Designing a minibinder against alcohol dehydrogenase

The target is alcohol dehydrogenase, or possibly one domain of it: MKALVYEGPGKISLENKPKPELQAPGDAVVRVTLTTICGTDLHIIKGDVPTCEPGRTLGHEGVGVIESVGAAVTSLKPGDHVLISCISSCGKCANCRRGMYSHCETGGWILGHRIDGVQAEYVRVPHAETSLYKVPPGVDEEALVMLSGVAPASQDTRTSLS

The starting binder is: QRILAALIEGRLIIFLLRDDGRVFQGTAELPDFDPDRIERILVRLVAADEESRRYRFRVTFVDADGVTVRDVTVTAEELQ

Here is the predicted structure of the unmutated complex.
């Protein structure tokens, strides 16, 4: 699959990478349909995020269609349209139970940082049932991807591409 | 189709991935760019010409206050 890969400070490339596979029962594989660029991605590329290693697929904001789910995923199915949370959360650890999802013991800001992100054709989303949000059919997905931490001005400049 | 983009040291790079596997690339230089002033980058396809194999994008750079700090046009052509 095509992916936008961080290769170290000031370096990116469009690479062919293996299509992601399920690694845990709570995972989903999502076919990415729309992404955005956040200021955090710019800091990664500048080299200000040393925990993001070269070879990482970037991006943490997107929408897509579920391709497959792990055996523990029951509330989501292939073909569901979903918003991808920029914060992955297990919903079960002490921090998640306190509402501190960015401090999830096995999650937080991992997509496009600690694990491969959404700037690709496909992404593996861990903790899928608590990190993916179903989108009804016919909803404007460009408007939705902007709700994951969004500046209002984005809606005024977006096109309806299909 | 899918749109991927990155900004590297004042160079904007846009990729358009078609469902047929064809890839298009556009670039723009942004002198005096300060990445610390950018909250979000918006990429909008404004024209597509499949016969000429060109895609034109409008790219809007927005700060933390929602103010447009830059607006550029980028043309993407097929990458070999």
């Amino acid at each position: 699959m095509k992916a936008l890969v961080y290769e170290g400070p000031g370096k990116i490339s469009l690479e062919n990478k293996p299509k992601p596979e399920l690694q845990a029962p709570g995972d989903a594989v999502v076919r990415v349909t729309l992404t955005t660029i956040c200021g955090t991605d710019l800091h990664i590329i500048k080299g200000d995020v040393p925990t993001c290693e070269p070879g990482r697929t970037l991006g943490h904001e997107g929408v897509g269609v579920i391709e497959s789910v792990g055996a523990a995923v029951t509330s989501l199915k292939p073909g569901d349209h979903v918003l991808i949370s920029c914060i992955s959360s297990c919903g079960k650890c002490a921090n998640c139970r306190r509402g501190m999802y960015s401090h999830c013991e096995t999650g937080g800001w991992i997509l496009g940082h600690r694990i491969d992100g959404v700037q690709a054709e496909y992404v593996r989303v861990p903790h899928a049932e608590t990190s993916l949000y179903k989108v009804p059919p016919g909803v404007d997905e460009e408007a939705l991807v902007m709700l994951s931490g969004v500046a209002p001005a984005s809606q005024d400049t977006r096109t309806s591409l299909s | 189709q899918r749109i991927l983009a990155a900004l590297i040291e004042g160079r904007l790079i846009i990729f358009l991935l078609r469902d047929d596997g064809r890839v298009f690339q556009g670039t723009a230089e942004l002198p005096d760019f300060d990445p610390d002033r950018i909250e979000r980058i918006l990429v909008r396809l404004v024209a597509a010409d499949e016969e000429s194999r060109r895609y034109r994008f409008r790219v809007t750079f927005v700060d933390a206050d929602g103010v447009t700090v830059r607006d550029v046009t980028v043309t993407a052509e097929e990458l070999q």

All structures and binding effects here are computed estimates, and confirming them would take experiments.

Round 1. The edit R44→Q replaces a positive side chain on the binder's fourth strand with a neutral amide. The starting design, our baseline, has no reliable placement on the target, so R44 has no known partners. The predicted consequence for complex formation is essentially nil. The variant cannot be placed reliably either, and the edit is set aside.

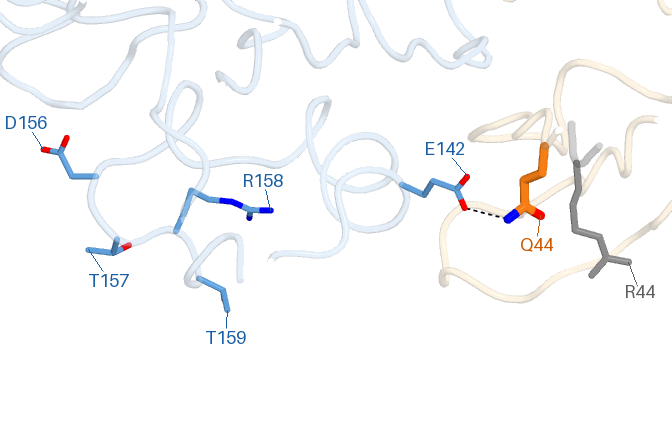
R44→Q near the target's E142 and D156 to T159, with the old side chain gray, the new one orange and target residues blue. Each close-up shows one of several predicted models, with close polar atoms joined by dashes; only those that persist from model to model count as bonds in the text.

Round 2. E39→T puts a short, branched side chain on the same strand, where the glutamate has no assignable contacts. Per the model, this probably leaves affinity about the same. T39 does form a backbone-to-backbone hydrogen bond with the target's G39, but that brings no clear advantage, and the baseline stands.

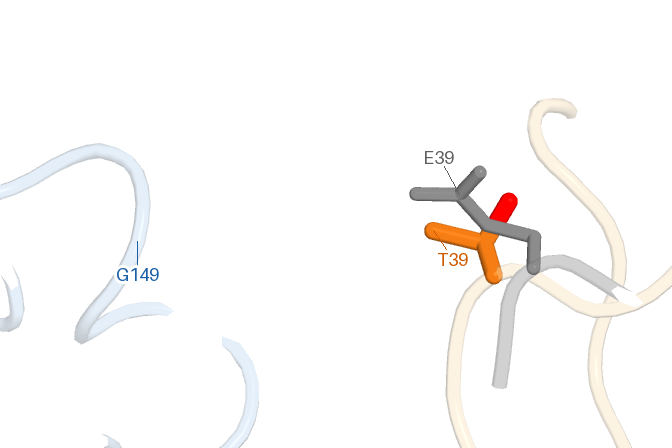
E39→T with the target's G149.

Round 3. F15→L trades an aromatic ring on the second strand, its partners still unknown, for a smaller hydrophobic group. Predicted binding drops, and E39, F15 and the rest of the baseline stay as they are. With neither version docked convincingly, there are no contacts to explain the difference.

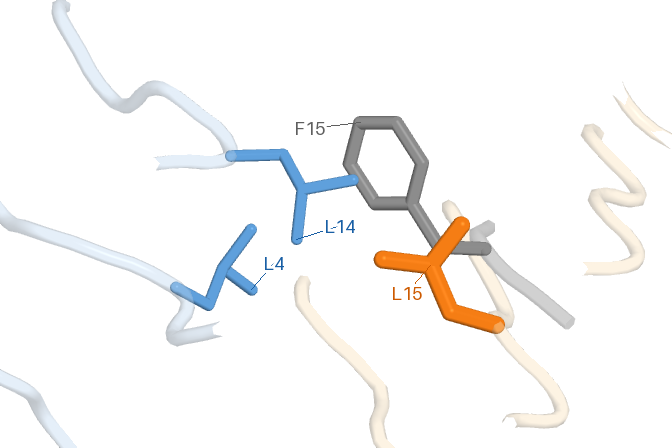
F15→L beside the target's L4 and L14.

Round 4. L45→I moves a branch point closer to the backbone on the fourth strand, again at a residue with no established contacts. With this edit, the baseline is expected to be roughly matched as a binder. The docking remains uncertain, and leucine stays.

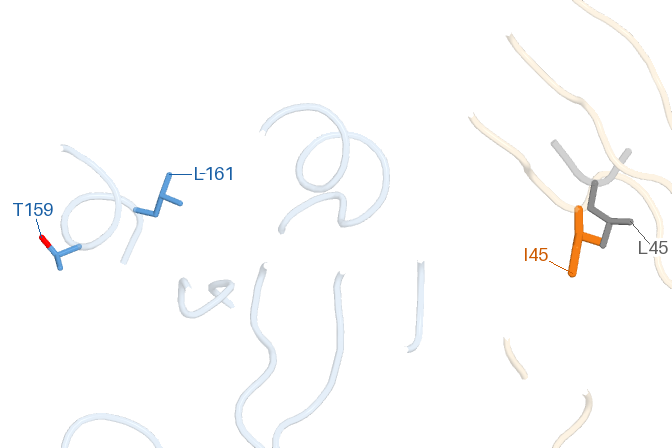
L45→I near the target's T159 and L161.

Round 5. L4→Q/L7→A changes two leucines with no known partners, one on the first strand and one in the following loop. The computed verdict is that the pair destabilizes binding, so it is dropped. No dependable placement emerges. Losing hydrophobic surface may be the cause, but the two edits cannot be separated.

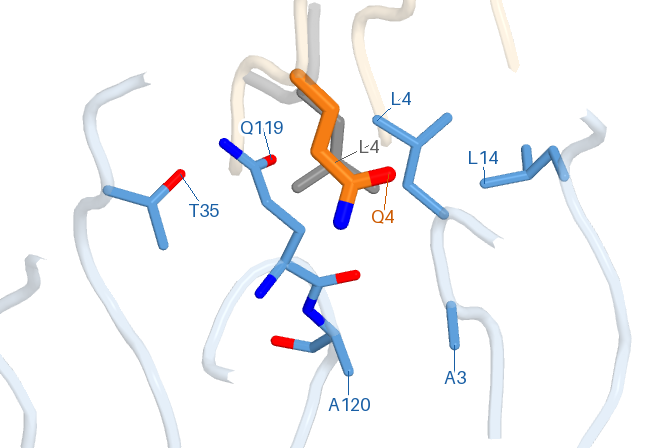
L4→Q among the target's A3, L4, Q119 and A120.

Round 6. L7→M gives that loop an unbranched hydrophobic side chain in place of a leucine with no defined contacts. The predicted consequence for complex formation is a large gain, and this becomes the baseline. The binder now docks convincingly, with M7 against L42 on a target helix. Methionine's flexibility may help the loop settle, letting a much wider interface form around it.

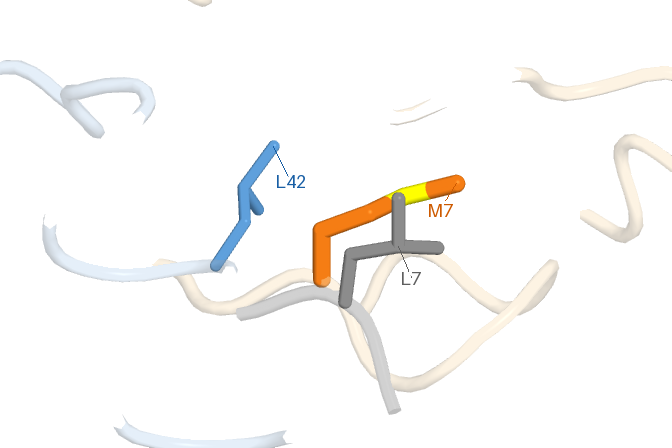
L7→M beside the target's L42.

Round 7. M7→K/R40→L adds a charge to the loop and removes one from the fourth strand. M7 rests on the target's L42, while R40 lies against its T36 and M146 and forms a salt bridge with its E61. Per the model, the pair probably lowers affinity sharply, and it is discarded. The docking becomes unreliable. Lysine is a poor partner for leucine, and leucine cannot form a salt bridge, so either edit could be responsible.

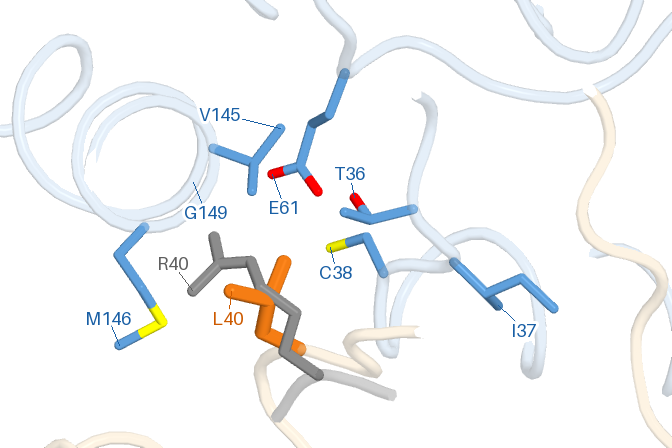
R40→L with the target's T36, E61 and M146.

Round 8. E39→S shortens a binder residue whose backbone hydrogen-bonds to the target's G39. Predicted binding falls, so glutamate stays. S39 keeps the same bond, which means the contacts do not explain the loss. Threonine made little difference here in round 2, but that comparison used a baseline without a settled interface.

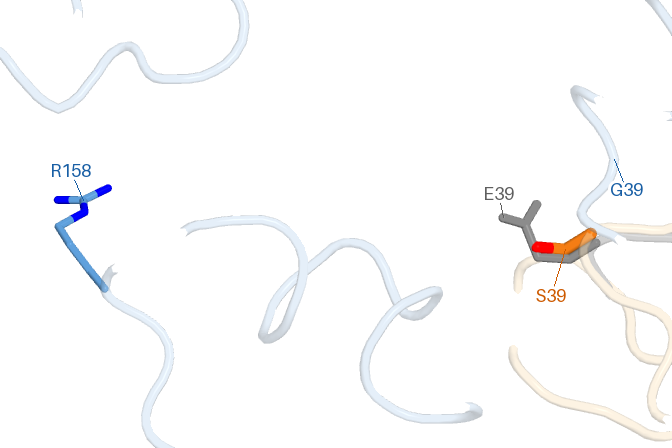
E39→S with the target's G39 and R158.

Round 9. L17→Y enlarges a second-strand residue that nestles against the target's K2 and E121. If this edit goes ahead, the baseline is expected to remain by far the better binder, so leucine is retained. The variant has no trustworthy placement. Leucine can lie along the hydrocarbon stems of charged residues, whereas tyrosine's rigid ring may be too bulky for the space.

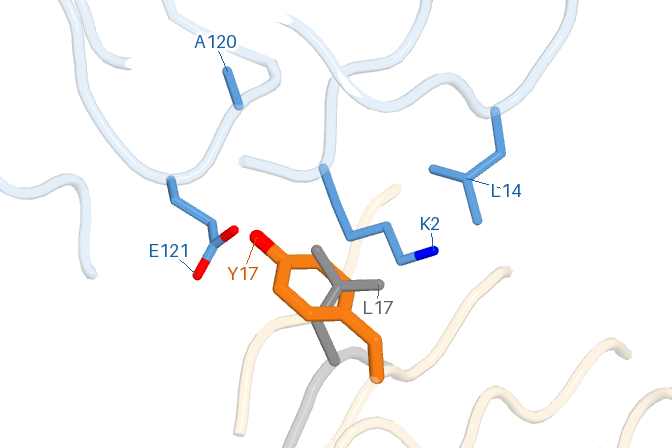
L17→Y near the target's K2 and E121.

Round 10. E39→R/I41→V reverses one charge and trims one side chain on the fourth strand. The backbones of E39 and I41 hydrogen-bond to the target's G39 and I37 respectively, and I41 also presses against I37. The pair is computed to be strongly destabilizing for binding and is rejected. No clear docking survives. Altered charge or looser packing could unsettle this backbone pairing, though neither edit is tested alone.

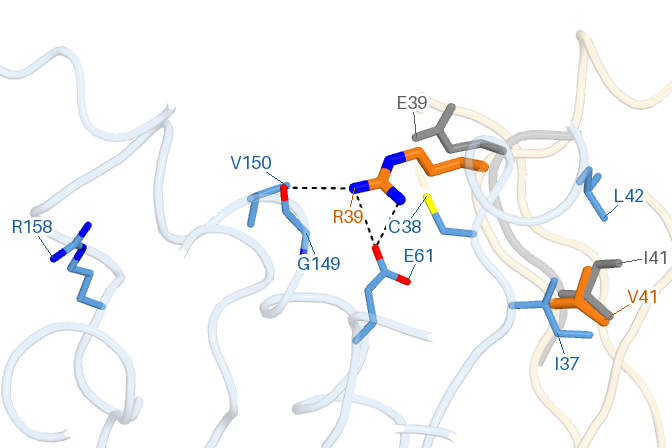
E39→R/I41→V with the target's I37, C38, E61 and R158.

Round 11. A5→Q/R44→Y changes two strands. A5 sits against the target's I37 and hydrogen-bonds through its backbone to the target's Q119, while R44 both touches and salt-bridges the target's E142. The predicted consequence for complex formation is a large loss, leaving the baseline in place. Q5 keeps alanine's contacts and adds a hydrogen bond to the target's T35 backbone. Y44 still touches E142 but forms no salt bridge, and the binder's L4 loses the target's A3. Crowding at position 5 or the missing charge pair may outweigh the new bond.

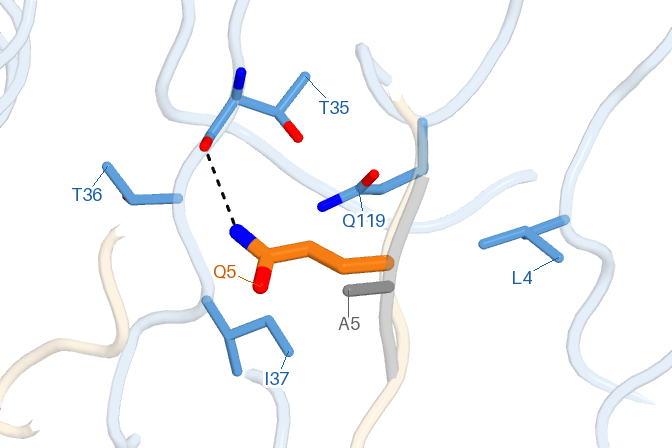
A5→Q among the target's T35, I37 and Q119.

Round 12. A6→R/I8→L alters the first strand and its loop. A6 only grazes the target's L4, I12, I37 and I45, while I8 lies against its G10, I12 and I45. Per the model, the pair probably weakens affinity greatly, and it is not kept. The binder can no longer be placed with confidence. A long, charged arginine seems ill suited to such hydrophobic surroundings, although I8→L may also contribute.

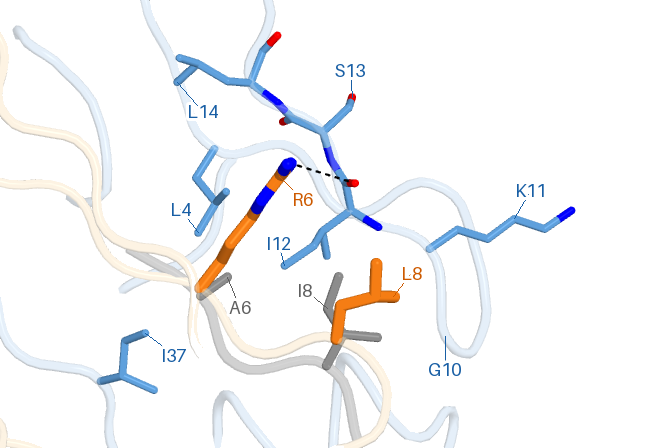
A6→R/I8→L with the target's L4, G10, I12 and I37.

Round 13. I8→P puts a backbone-restraining ring in the loop, where isoleucine touches the target's G10, I12 and I45. Predicted binding rises, making this the new baseline. Of those partners P8 keeps only I12, but the binder's E9 now meets G10 and its I13 meets I12. M7 loses the target's L42, so that contact is apparently dispensable. Proline may hold the loop in a shape that seats its neighbors better.

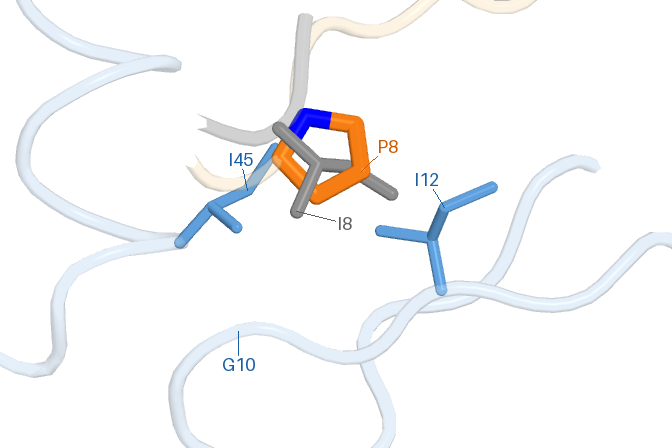
I8→P with the target's G10, I12 and I45.

Round 14. P8→T replaces that ring, which rests on the target's I12, with a small polar side chain. With this edit, the baseline is expected to be the better binder, and proline stays. T8 touches the target's I12 and I45, and M7 regains its L42, while E9 loses its G10. Isoleucine and threonine both reach I45 yet trail proline, suggesting that loop shape matters more than reach.

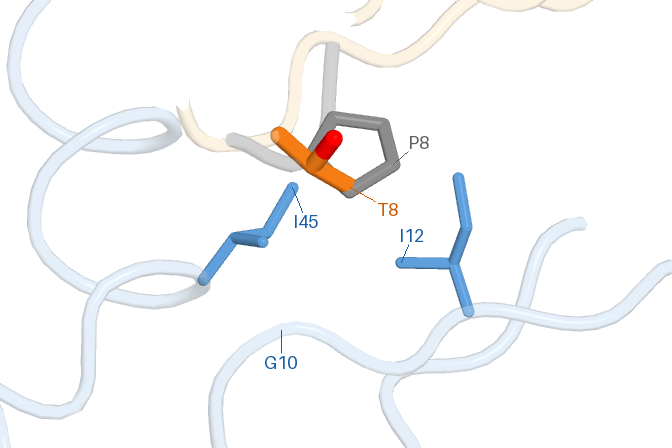
P8→T with the target's G10, I12 and I45.

Round 15. L12→K introduces a charge on the second strand, where leucine just brushes the target's I37. The computed verdict is strongly destabilizing for binding, and leucine is kept. The variant lacks a reliable placement. So light a contact hardly explains this, but lysine may be costly to bury near I37 or may disturb the binder's own packing.

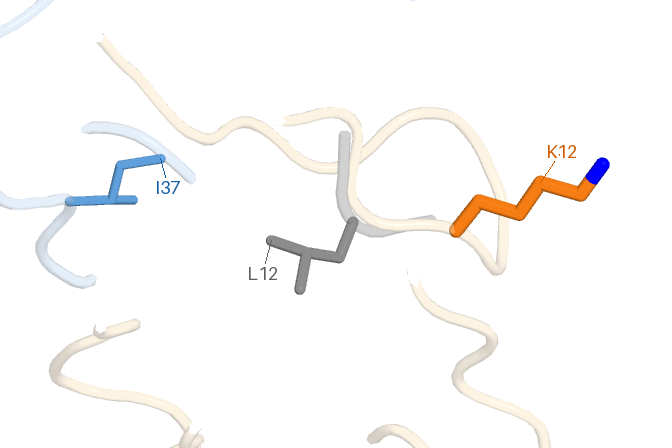
L12→K beside the target's I37.

Round 16. L30→I/V69→I makes conservative changes in a loop and on the sixth strand, where neither residue touches the target consistently. The predicted consequence for complex formation is a gain, and both edits join the baseline. Neither isoleucine makes steady contact, but the target's L42 regains the binder's M7 and loses its F33. The effect is presumably indirect, perhaps through the binder's fold, and cannot be assigned to either edit.

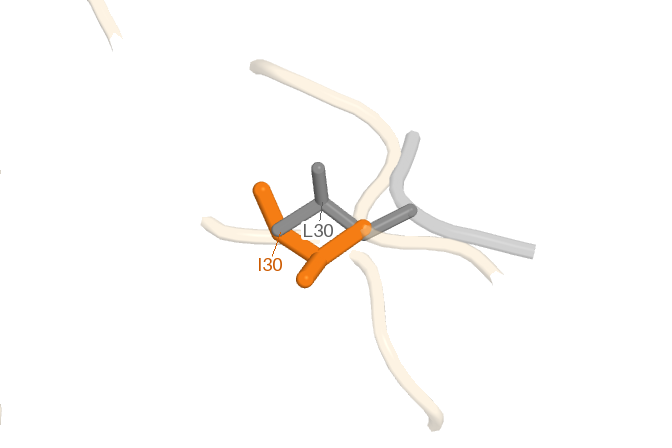
L30→I, with no target residue close enough to be drawn.

Round 17. E9→D shortens an acidic loop residue that leans on the target's G10. Per the model, affinity is probably about unchanged, so the baseline stands. D9 only skims G10, which suggests that close packing here contributes little.

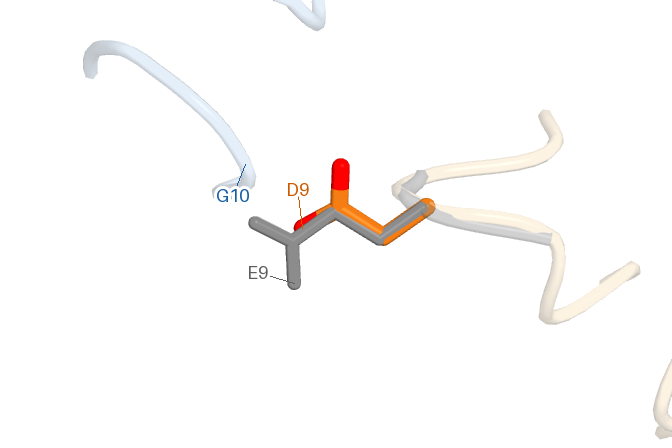
E9→D beside the target's G10.

Round 18. F15→L/R44→K changes a ring lying across the target's L4 and L14 and an arginine that touches and salt-bridges its E142. Predicted binding drops steeply, and the pair is dropped. The docking is again uncertain. F15→L alone was unfavorable in round 3, so poorer coverage of the two leucines is a plausible cause. Lysine keeps the charge but has a different reach and may add to the loss.

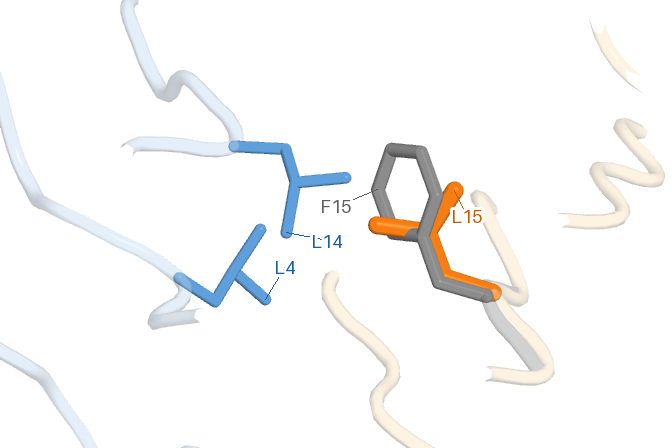
F15→L beside the target's L4 and L14.

The best design overall comes from round 16, carries L7→M/I8→P/L30→I/V69→I, and is predicted to bind far better than the start, with a confidently modelled interface: QRILAAMPEGRLIIFLLRDDGRVFQGTAEIPDFDPDRIERILVRLVAADEESRRYRFRVTFVDADGVTIRDVTVTAEELQ

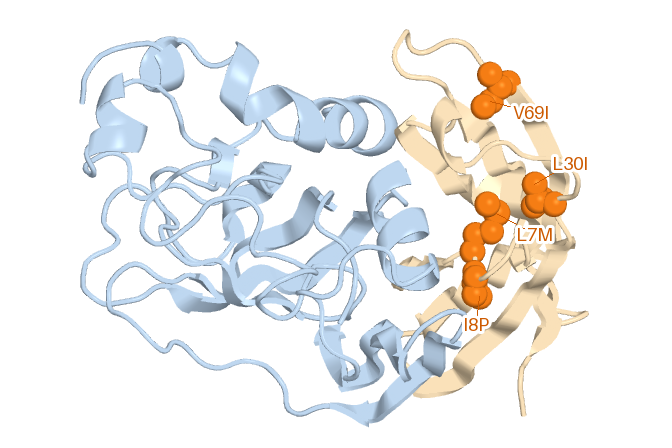
The whole final complex, with the target pale blue, the binder pale orange and side chains that differ from the start as orange spheres.

The predictions favor a binder that covers the target's hydrophobic patches with closely fitting side chains. Binder L4 and F15 share the target's L4, with F15 also covering L14, and binder L17 fits against the target's K2 and E121. Small alanines at binder positions 5 and 6 sit against the target's I37 and I12. In the adjoining loop, the favored residues are a flexible methionine at 7 and proline at 8, while position 9 accepts either acid.

The binder's fourth strand carries the other part of the modelled interface. E39 and I41 pair through their backbones with the target's G39 and I37, binder L42 lies on the target's T36 and M146, and R40 and R44 form salt bridges with the target's E61 and E142. The case for these arginines, like that for the alanines, rests on contacts and paired edits, so it is less certain. Away from the interface, isoleucines at 30 and 69 are favored together.

The clearest things to avoid, according to the predictions, are lysine at binder position 12, tyrosine at 17, leucine at 15, serine at 39 and giving up proline at 8. An added hydrogen bond or a preserved charge does not guarantee better predicted binding.